Scientist: The target is an SH3 domain-containing protein from Streptomyces, possibly just one domain of it, and the binder is a nanobody.

Target: MPRNRTRLAAAGLALVGAATMTGVAAGTAHAGASGFYVSLQPNSNVRTGPFVVARLLTNTGPTVDRFYMDGVCYLEGDRVTAGGYTTDIWYRGTVFDSASPATYRTAWVWGGNVNIGKDPSDSVDQC

Starting nanobody: DVQLQASGGGSVQAGGSLRLSCVASQNVSSFIMTGWYRQVPGSQRERVALIPGSTTFYAGSVEGRFTISRDNAKNSIYLQMNNLKPEDSAVYYCRAGSGPSYWGQGTQVTVSS

A model of the two together, with the target as the first chain:
């Protein structure tokens, strides 16, 4: 049954509608509708995947409020404990260096280093 | 939640200028990132200009020609677009967030050669 023809009535779907027209399951349209914006903690690894052995793309360095994520979704990855906090939630998005043109697309950051409140965030879709 | 209303689009000749405005339904100073994106039909939405934190980011194709600004007193985000080129023709969207993020409706910019 092609559920993409039911065209669920949701506020703001016009922006998401283009993404949902690709045949993604129409029951819960989560195709990055709003996304999320966050700052990242200093001294945080930015990786190619949601696990500690994933290749390092960059580190956010010592400066507070320098790196940000234009985020898409989260997954459960490696469970990490650091600074008295434990989570297996990792966030994916494009990471920006606000002090240079550097960007890191399809990047993953461990949830403990993402300034979004609780993990998983209620306002972020799972990938 | 948060509503963003974009305006100021229109048709101009190449070399012309437009100023886009985006009014938020709440304090824009509460957002850690605000900015403008654009999209041509059949393409992915691309970043144009952002204010992450206290600084600015511009796409290379618009640097030196576009200026983003924020007026906290008017809850508004602006994009001054100078020396417009046909390649700048797109639907322009404002976006803002702190955690959850929100999109305005688009405003069409059309630049004739």

Numbering runs sequentially along each chain, without an antibody scheme. Where do they meet?

Colleague: Mainly on target strands bearing Y37, Y68, F96 and the acidic D70, plus neighbouring loops. The nanobody uses its three binding loops, CDR1 to CDR3, and part of its framework. All structures and outcomes here are computed rather than measured, so real binding may differ.

Scientist: The first candidate is T34V in CDR1, where the threonine makes no steady target contact. Is that beneficial, detrimental or neutral?

Colleague: Beneficial, the prediction says, so it becomes the baseline. The valine only grazes target Y37. Binder F57 gains contact with target T103, while binder P52 loses target S98. These contacts don't clearly explain the gain.

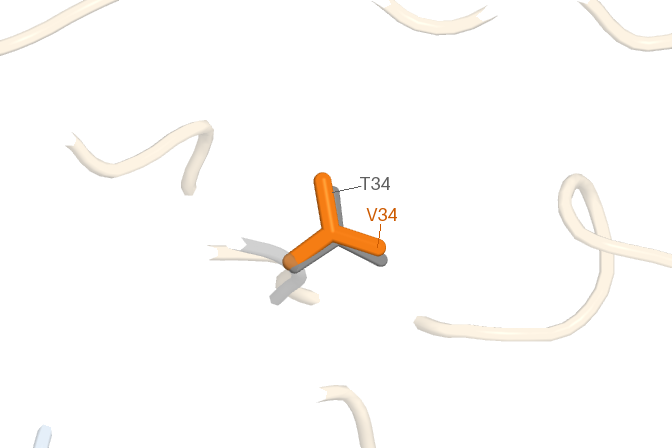
T34V, with the old binder overlaid on the new pose, the old side chain gray and the new orange; target residues, otherwise blue, are too distant to appear. Here and below, any dashes link polar atoms that lie close in one sampled model; the discussion ignores those that don't recur across predictions.

Scientist: In CDR2, P52 rests against target Y68 and F96. Does P52A bring stronger binding than the baseline?

Colleague: Yes, much stronger binding is predicted, and the change is kept. Alanine retains only the Y68 contact, and the pose shifts. Binder M33 gains target M69 and binder S101 gains target F36, though binder F57 leaves target P101. A smaller residue, free of proline's ring, may let the surfaces settle together better.

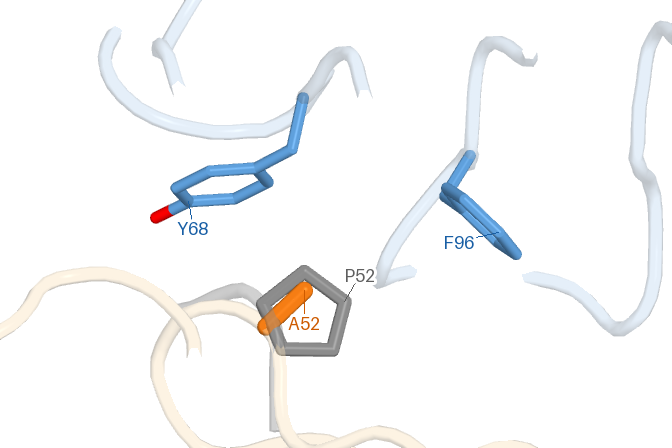
P52A beside target Y68 and F96.

Scientist: F57, also in CDR2, lies against target F96 and D97. After F57S, does the binder attach better?

Colleague: No, it is expected to attach far less well, so the baseline stands. No reliable pose emerges. Small, polar serine probably cannot replace a phenyl ring against the greasy target F96.

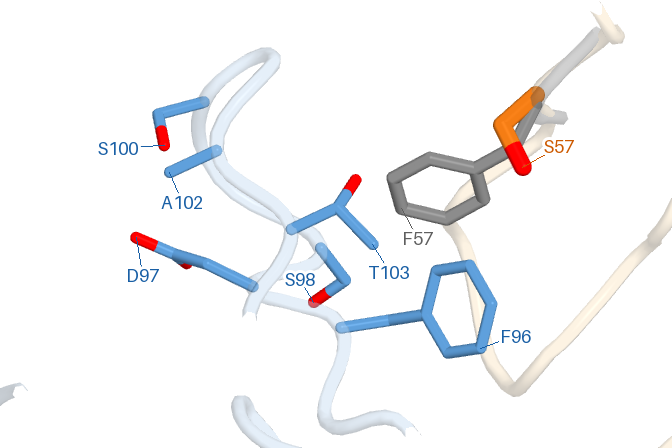
F57S overlaid on the earlier pose, near target F96, D97 and S98.

Scientist: R95 in CDR3 contacts target Y37 and forms a salt bridge with target D70. Would ordering R95G give me a better binder?

Colleague: No, a far worse one by prediction, with no dependable placement. Glycine removes both the positive charge and the long side chain, and may also loosen the loop.

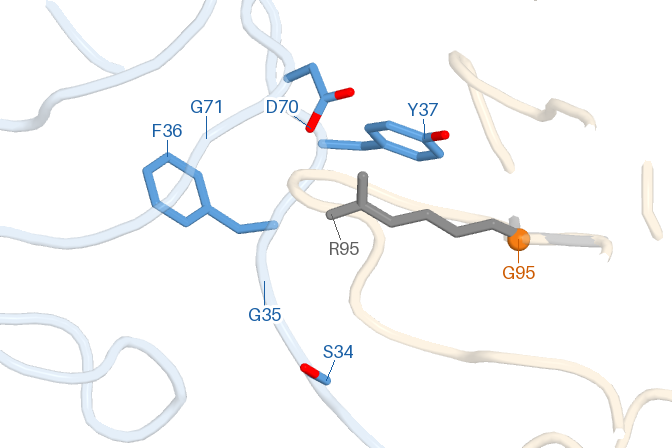
R95G overlaid on the earlier pose, near target Y37 and D70.

Scientist: Back to binder F57 and its contacts with target F96 and D97. Is binding enhanced by F57L?

Colleague: No, modelled binding is greatly diminished. Leucine still reaches F96, but the pose moves and binder M33 loses target M69 and D70. Being hydrophobic seems insufficient here; the flat ring's shape may matter too.

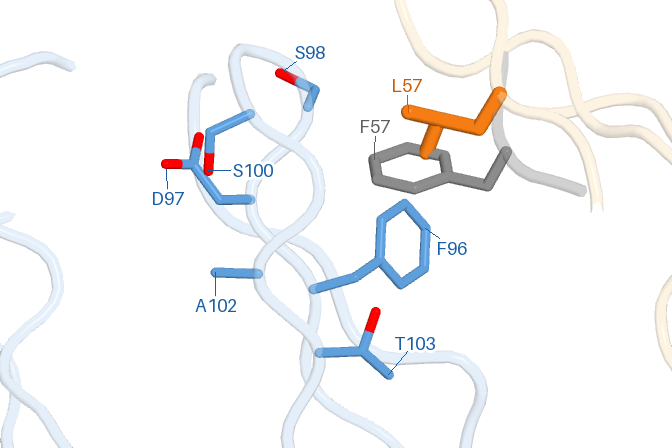
F57L with target F96, D97 and S98.

Scientist: F57H puts a different ring where phenylalanine meets target F96 and D97. Beneficial, detrimental or neutral?

Colleague: Detrimental in the prediction, though less so than serine or leucine. Histidine touches target F96 and P101. Its flat ring may preserve part of the fit, while being smaller and more polar than phenylalanine's.

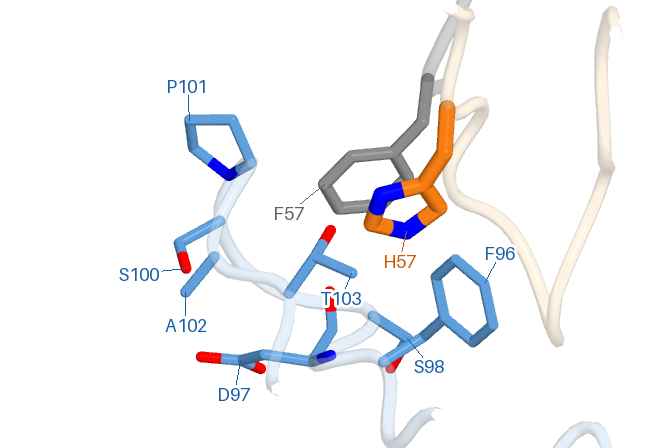
F57H with target F96, D97 and P101.

Scientist: G99 in CDR3 shares a backbone-to-backbone hydrogen bond with target Y37. Does G99Y strengthen binding?

Colleague: No, computed binding weakens sharply, and the pose is uncertain. Backbone pairing requires a close approach, so tyrosine may crowd the target or disfavor a loop shape that glycine allows.

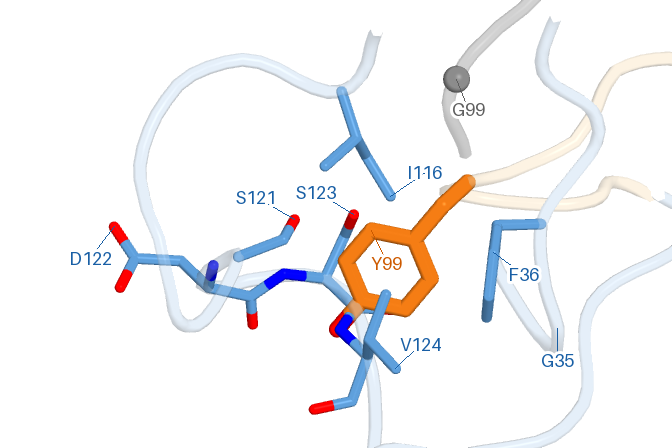
G99Y overlaid on the earlier pose, near target F36, I116 and S123.

Scientist: S101 in CDR3 hydrogen-bonds to the backbone of target S34 and G35, and touches target F36 and Y37. Does the binder attach better with S101Y?

Colleague: No, it is predicted to attach much less well, with no trustworthy pose. A bulky ring probably cannot fit where serine tucks against the target backbone.

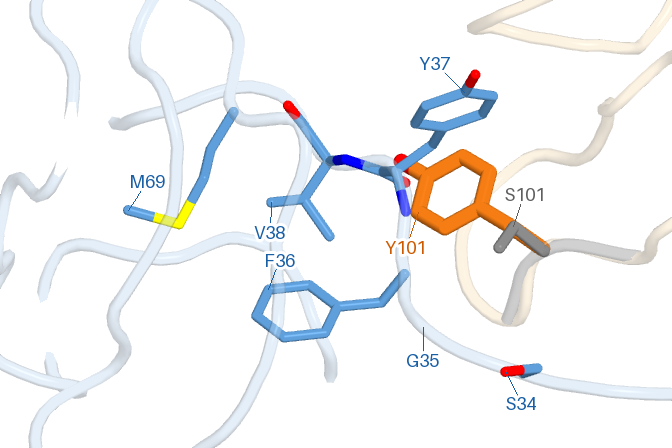
S101Y overlaid on the earlier pose, near target S34, G35, F36 and Y37.

Scientist: R95F replaces the arginine that lies against target Y37 and pairs with target D70. Would that candidate be a better binder to order?

Colleague: No, expect a much worse binder, whose position is unresolved. Phenylalanine could in principle stack with a tyrosine, but it offers D70 no charge partner, which may be the decisive loss.

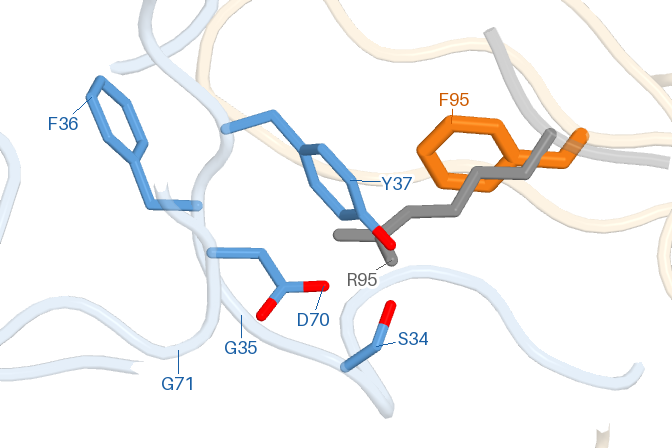
R95F with target Y37 and D70.

Scientist: T56 in CDR2 has no consistent contact with the target. Does T56A enhance binding?

Colleague: Yes, predicted binding is enhanced, and T56A joins T34V and P52A in the baseline. Alanine makes no steady contact either. Neighbouring binder F57 trades target D97 for P101, and binder P100 loses target S123. The effect may be indirect, through loop shape, but the contacts don't settle it.

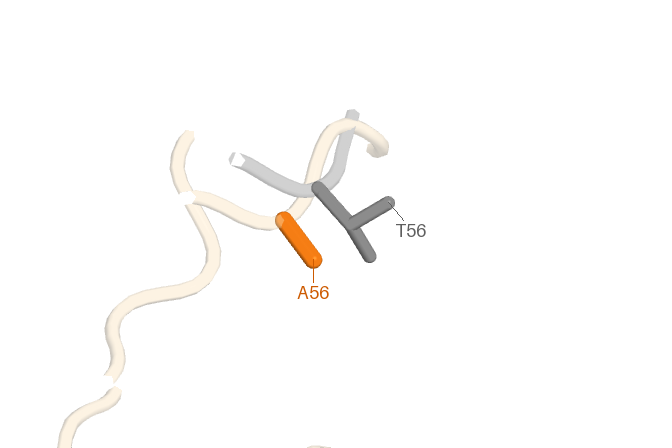
T56A, with no target residue near enough to draw.

Scientist: A52 in CDR2 now touches target Y68. How would you label A52V: beneficial, detrimental or neutral?

Colleague: Strongly detrimental, as modelled, so alanine stays. Valine reaches both target Y68 and F96, but the pose shifts. Binder I32 loses target S39, and binder R47 loses its hydrogen bond to target T94. Like proline, valine may take up too much room, adding a local contact at the expense of the wider fit.

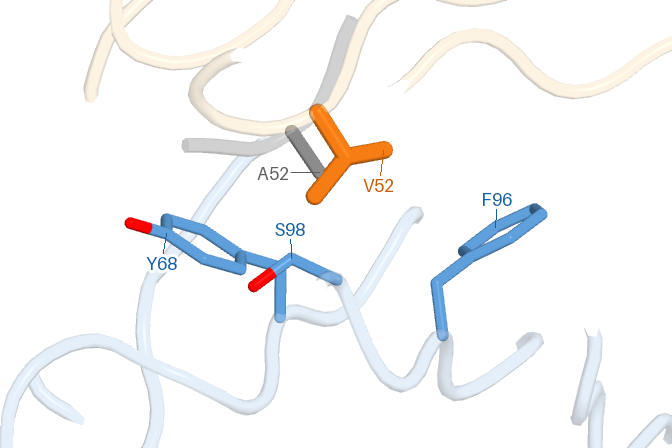
A52V with target Y68, F96 and S98.

Scientist: M33 in CDR1 nestles among target Y37, Y68, M69, D70 and F96. Does M33Y produce stronger binding?

Colleague: No, predicted binding is far weaker, with no convincing arrangement. Flexible methionine can bend to fit among those neighbours, whereas a broad, rigid ring probably cannot.

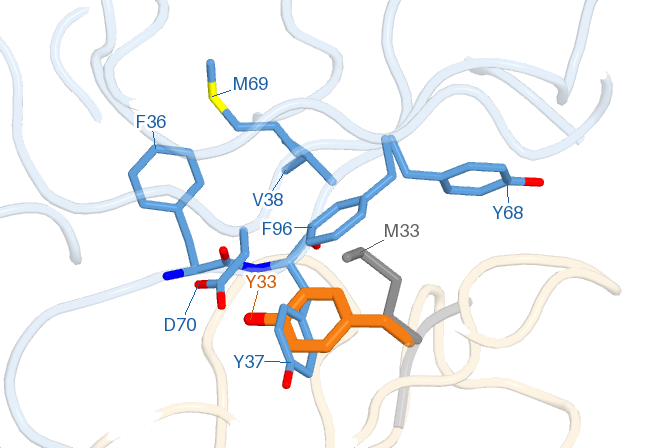
M33Y overlaid on the earlier pose, near target Y37, Y68, M69, D70 and F96.

Scientist: R95N puts an amide where arginine meets target Y37 and D70. Does this candidate attach better?

Colleague: No, far less well in the prediction, and it cannot be placed reliably. Asparagine is polar but short and uncharged. Together with glycine and phenylalanine, it suggests the position needs arginine's reach, its charge, or both.

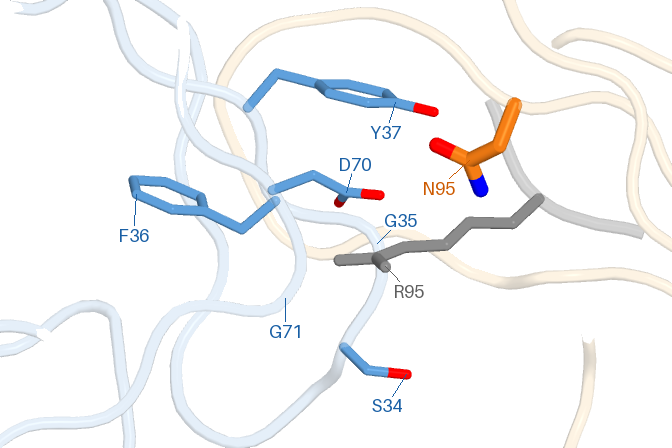
R95N with target Y37 and D70.

Scientist: G97 in CDR3 only brushes target Y37. Would ordering G97L get me a better binder?

Colleague: No, a far worse one is expected, without a clear pose. Little contact need not mean spare room: leucine may clash, or the loop may depend on glycine's backbone freedom.

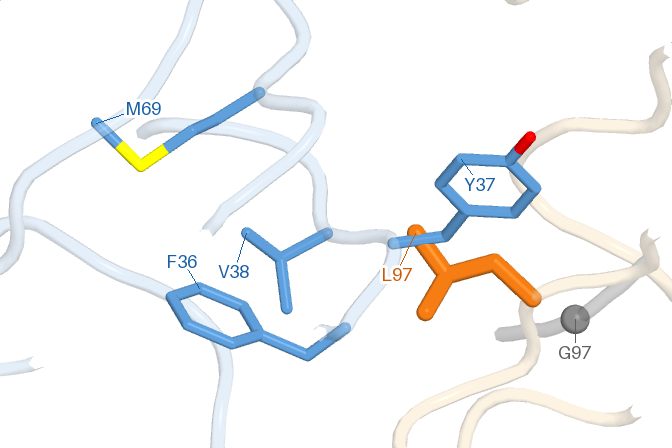
G97L overlaid on the earlier pose, near target F36, Y37 and V38.

Scientist: In the current baseline, binder S101 simply rests against target Y37. Is binding enhanced by S101D?

Colleague: No, computed binding is diminished, and serine stays. Aspartate touches target F36 and Y37 and hydrogen-bonds to their backbone, while the pose shifts. Those added bonds may not repay the cost of drawing a charge out of water. As with tyrosine, extra size may also matter.

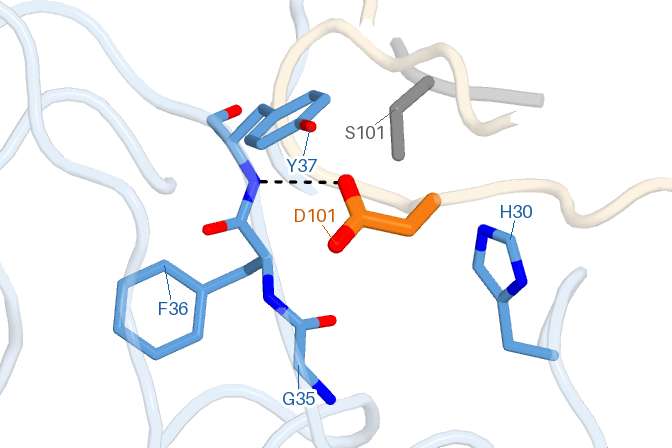
S101D with target G35, F36 and Y37.

Scientist: Binder F57 now sits against target F96, S98 and P101. Is F57T beneficial, detrimental or neutral?

Colleague: Severely detrimental by prediction, leaving no reliable pose. Threonine, like serine and leucine, lacks the flat ring this patch appears to prefer.

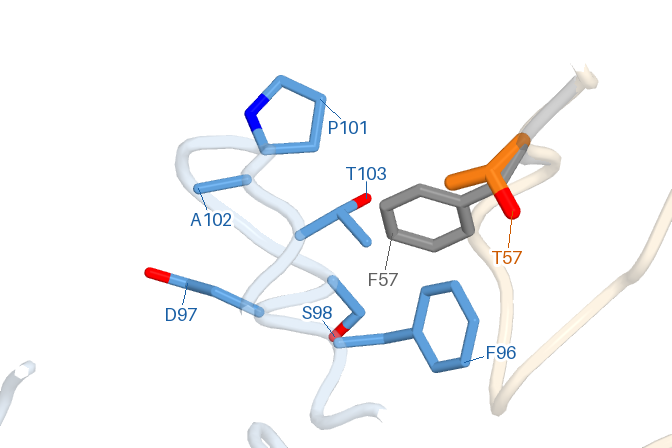
F57T overlaid on the earlier pose, near target F96, S98 and P101.

Scientist: Which design comes out best overall?

Colleague: The one carrying T34V, P52A and T56A. It is predicted to bind far better than the starting nanobody, with a confidently modelled interface.

Final nanobody: DVQLQASGGGSVQAGGSLRLSCVASQNVSSFIMVGWYRQVPGSQRERVALIAGSTAFYAGSVEGRFTISRDNAKNSIYLQMNNLKPEDSAVYYCRAGSGPSYWGQGTQVTVSS

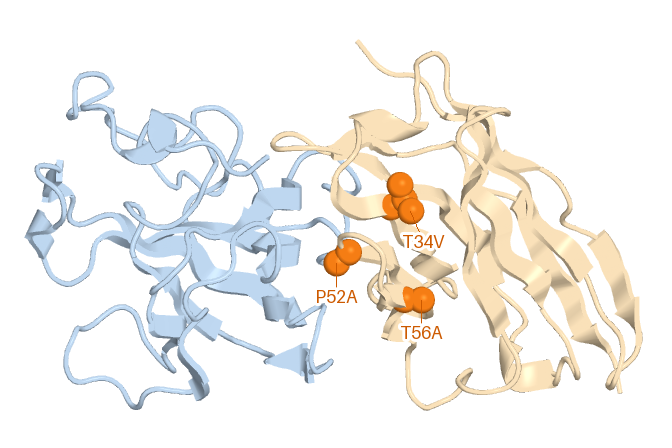
The final complex, with the target pale blue, the binder pale orange and the changed side chains as orange spheres.

Scientist: So what does this target want from a binder?

Colleague: The predictions favor an interface built around target Y37 and D70. Binder R95 and framework R47 form salt bridges with D70, and the binder's own Y37 hydrogen-bonds to both target residues. Binder I32, M33 and L50 supply hydrophobic packing. Of these positions, only 33 and 95 are probed by changes, and they favor flexible methionine and long, positive arginine.

In CDR2, the predictions favor phenylalanine at 57 against target F96 and small alanine at 52 against target Y68. In CDR3, they favor glycines at 97 and 99 and small, neutral serine at 101, close along the target strand. Valine at binder 34 and alanine at 56 help despite little or no direct contact.

They argue against removing the binder's charge at 95 or phenyl ring at 57, and against adding bulk at 33, 52, 97, 99 or 101, even when the larger side chain makes more contacts.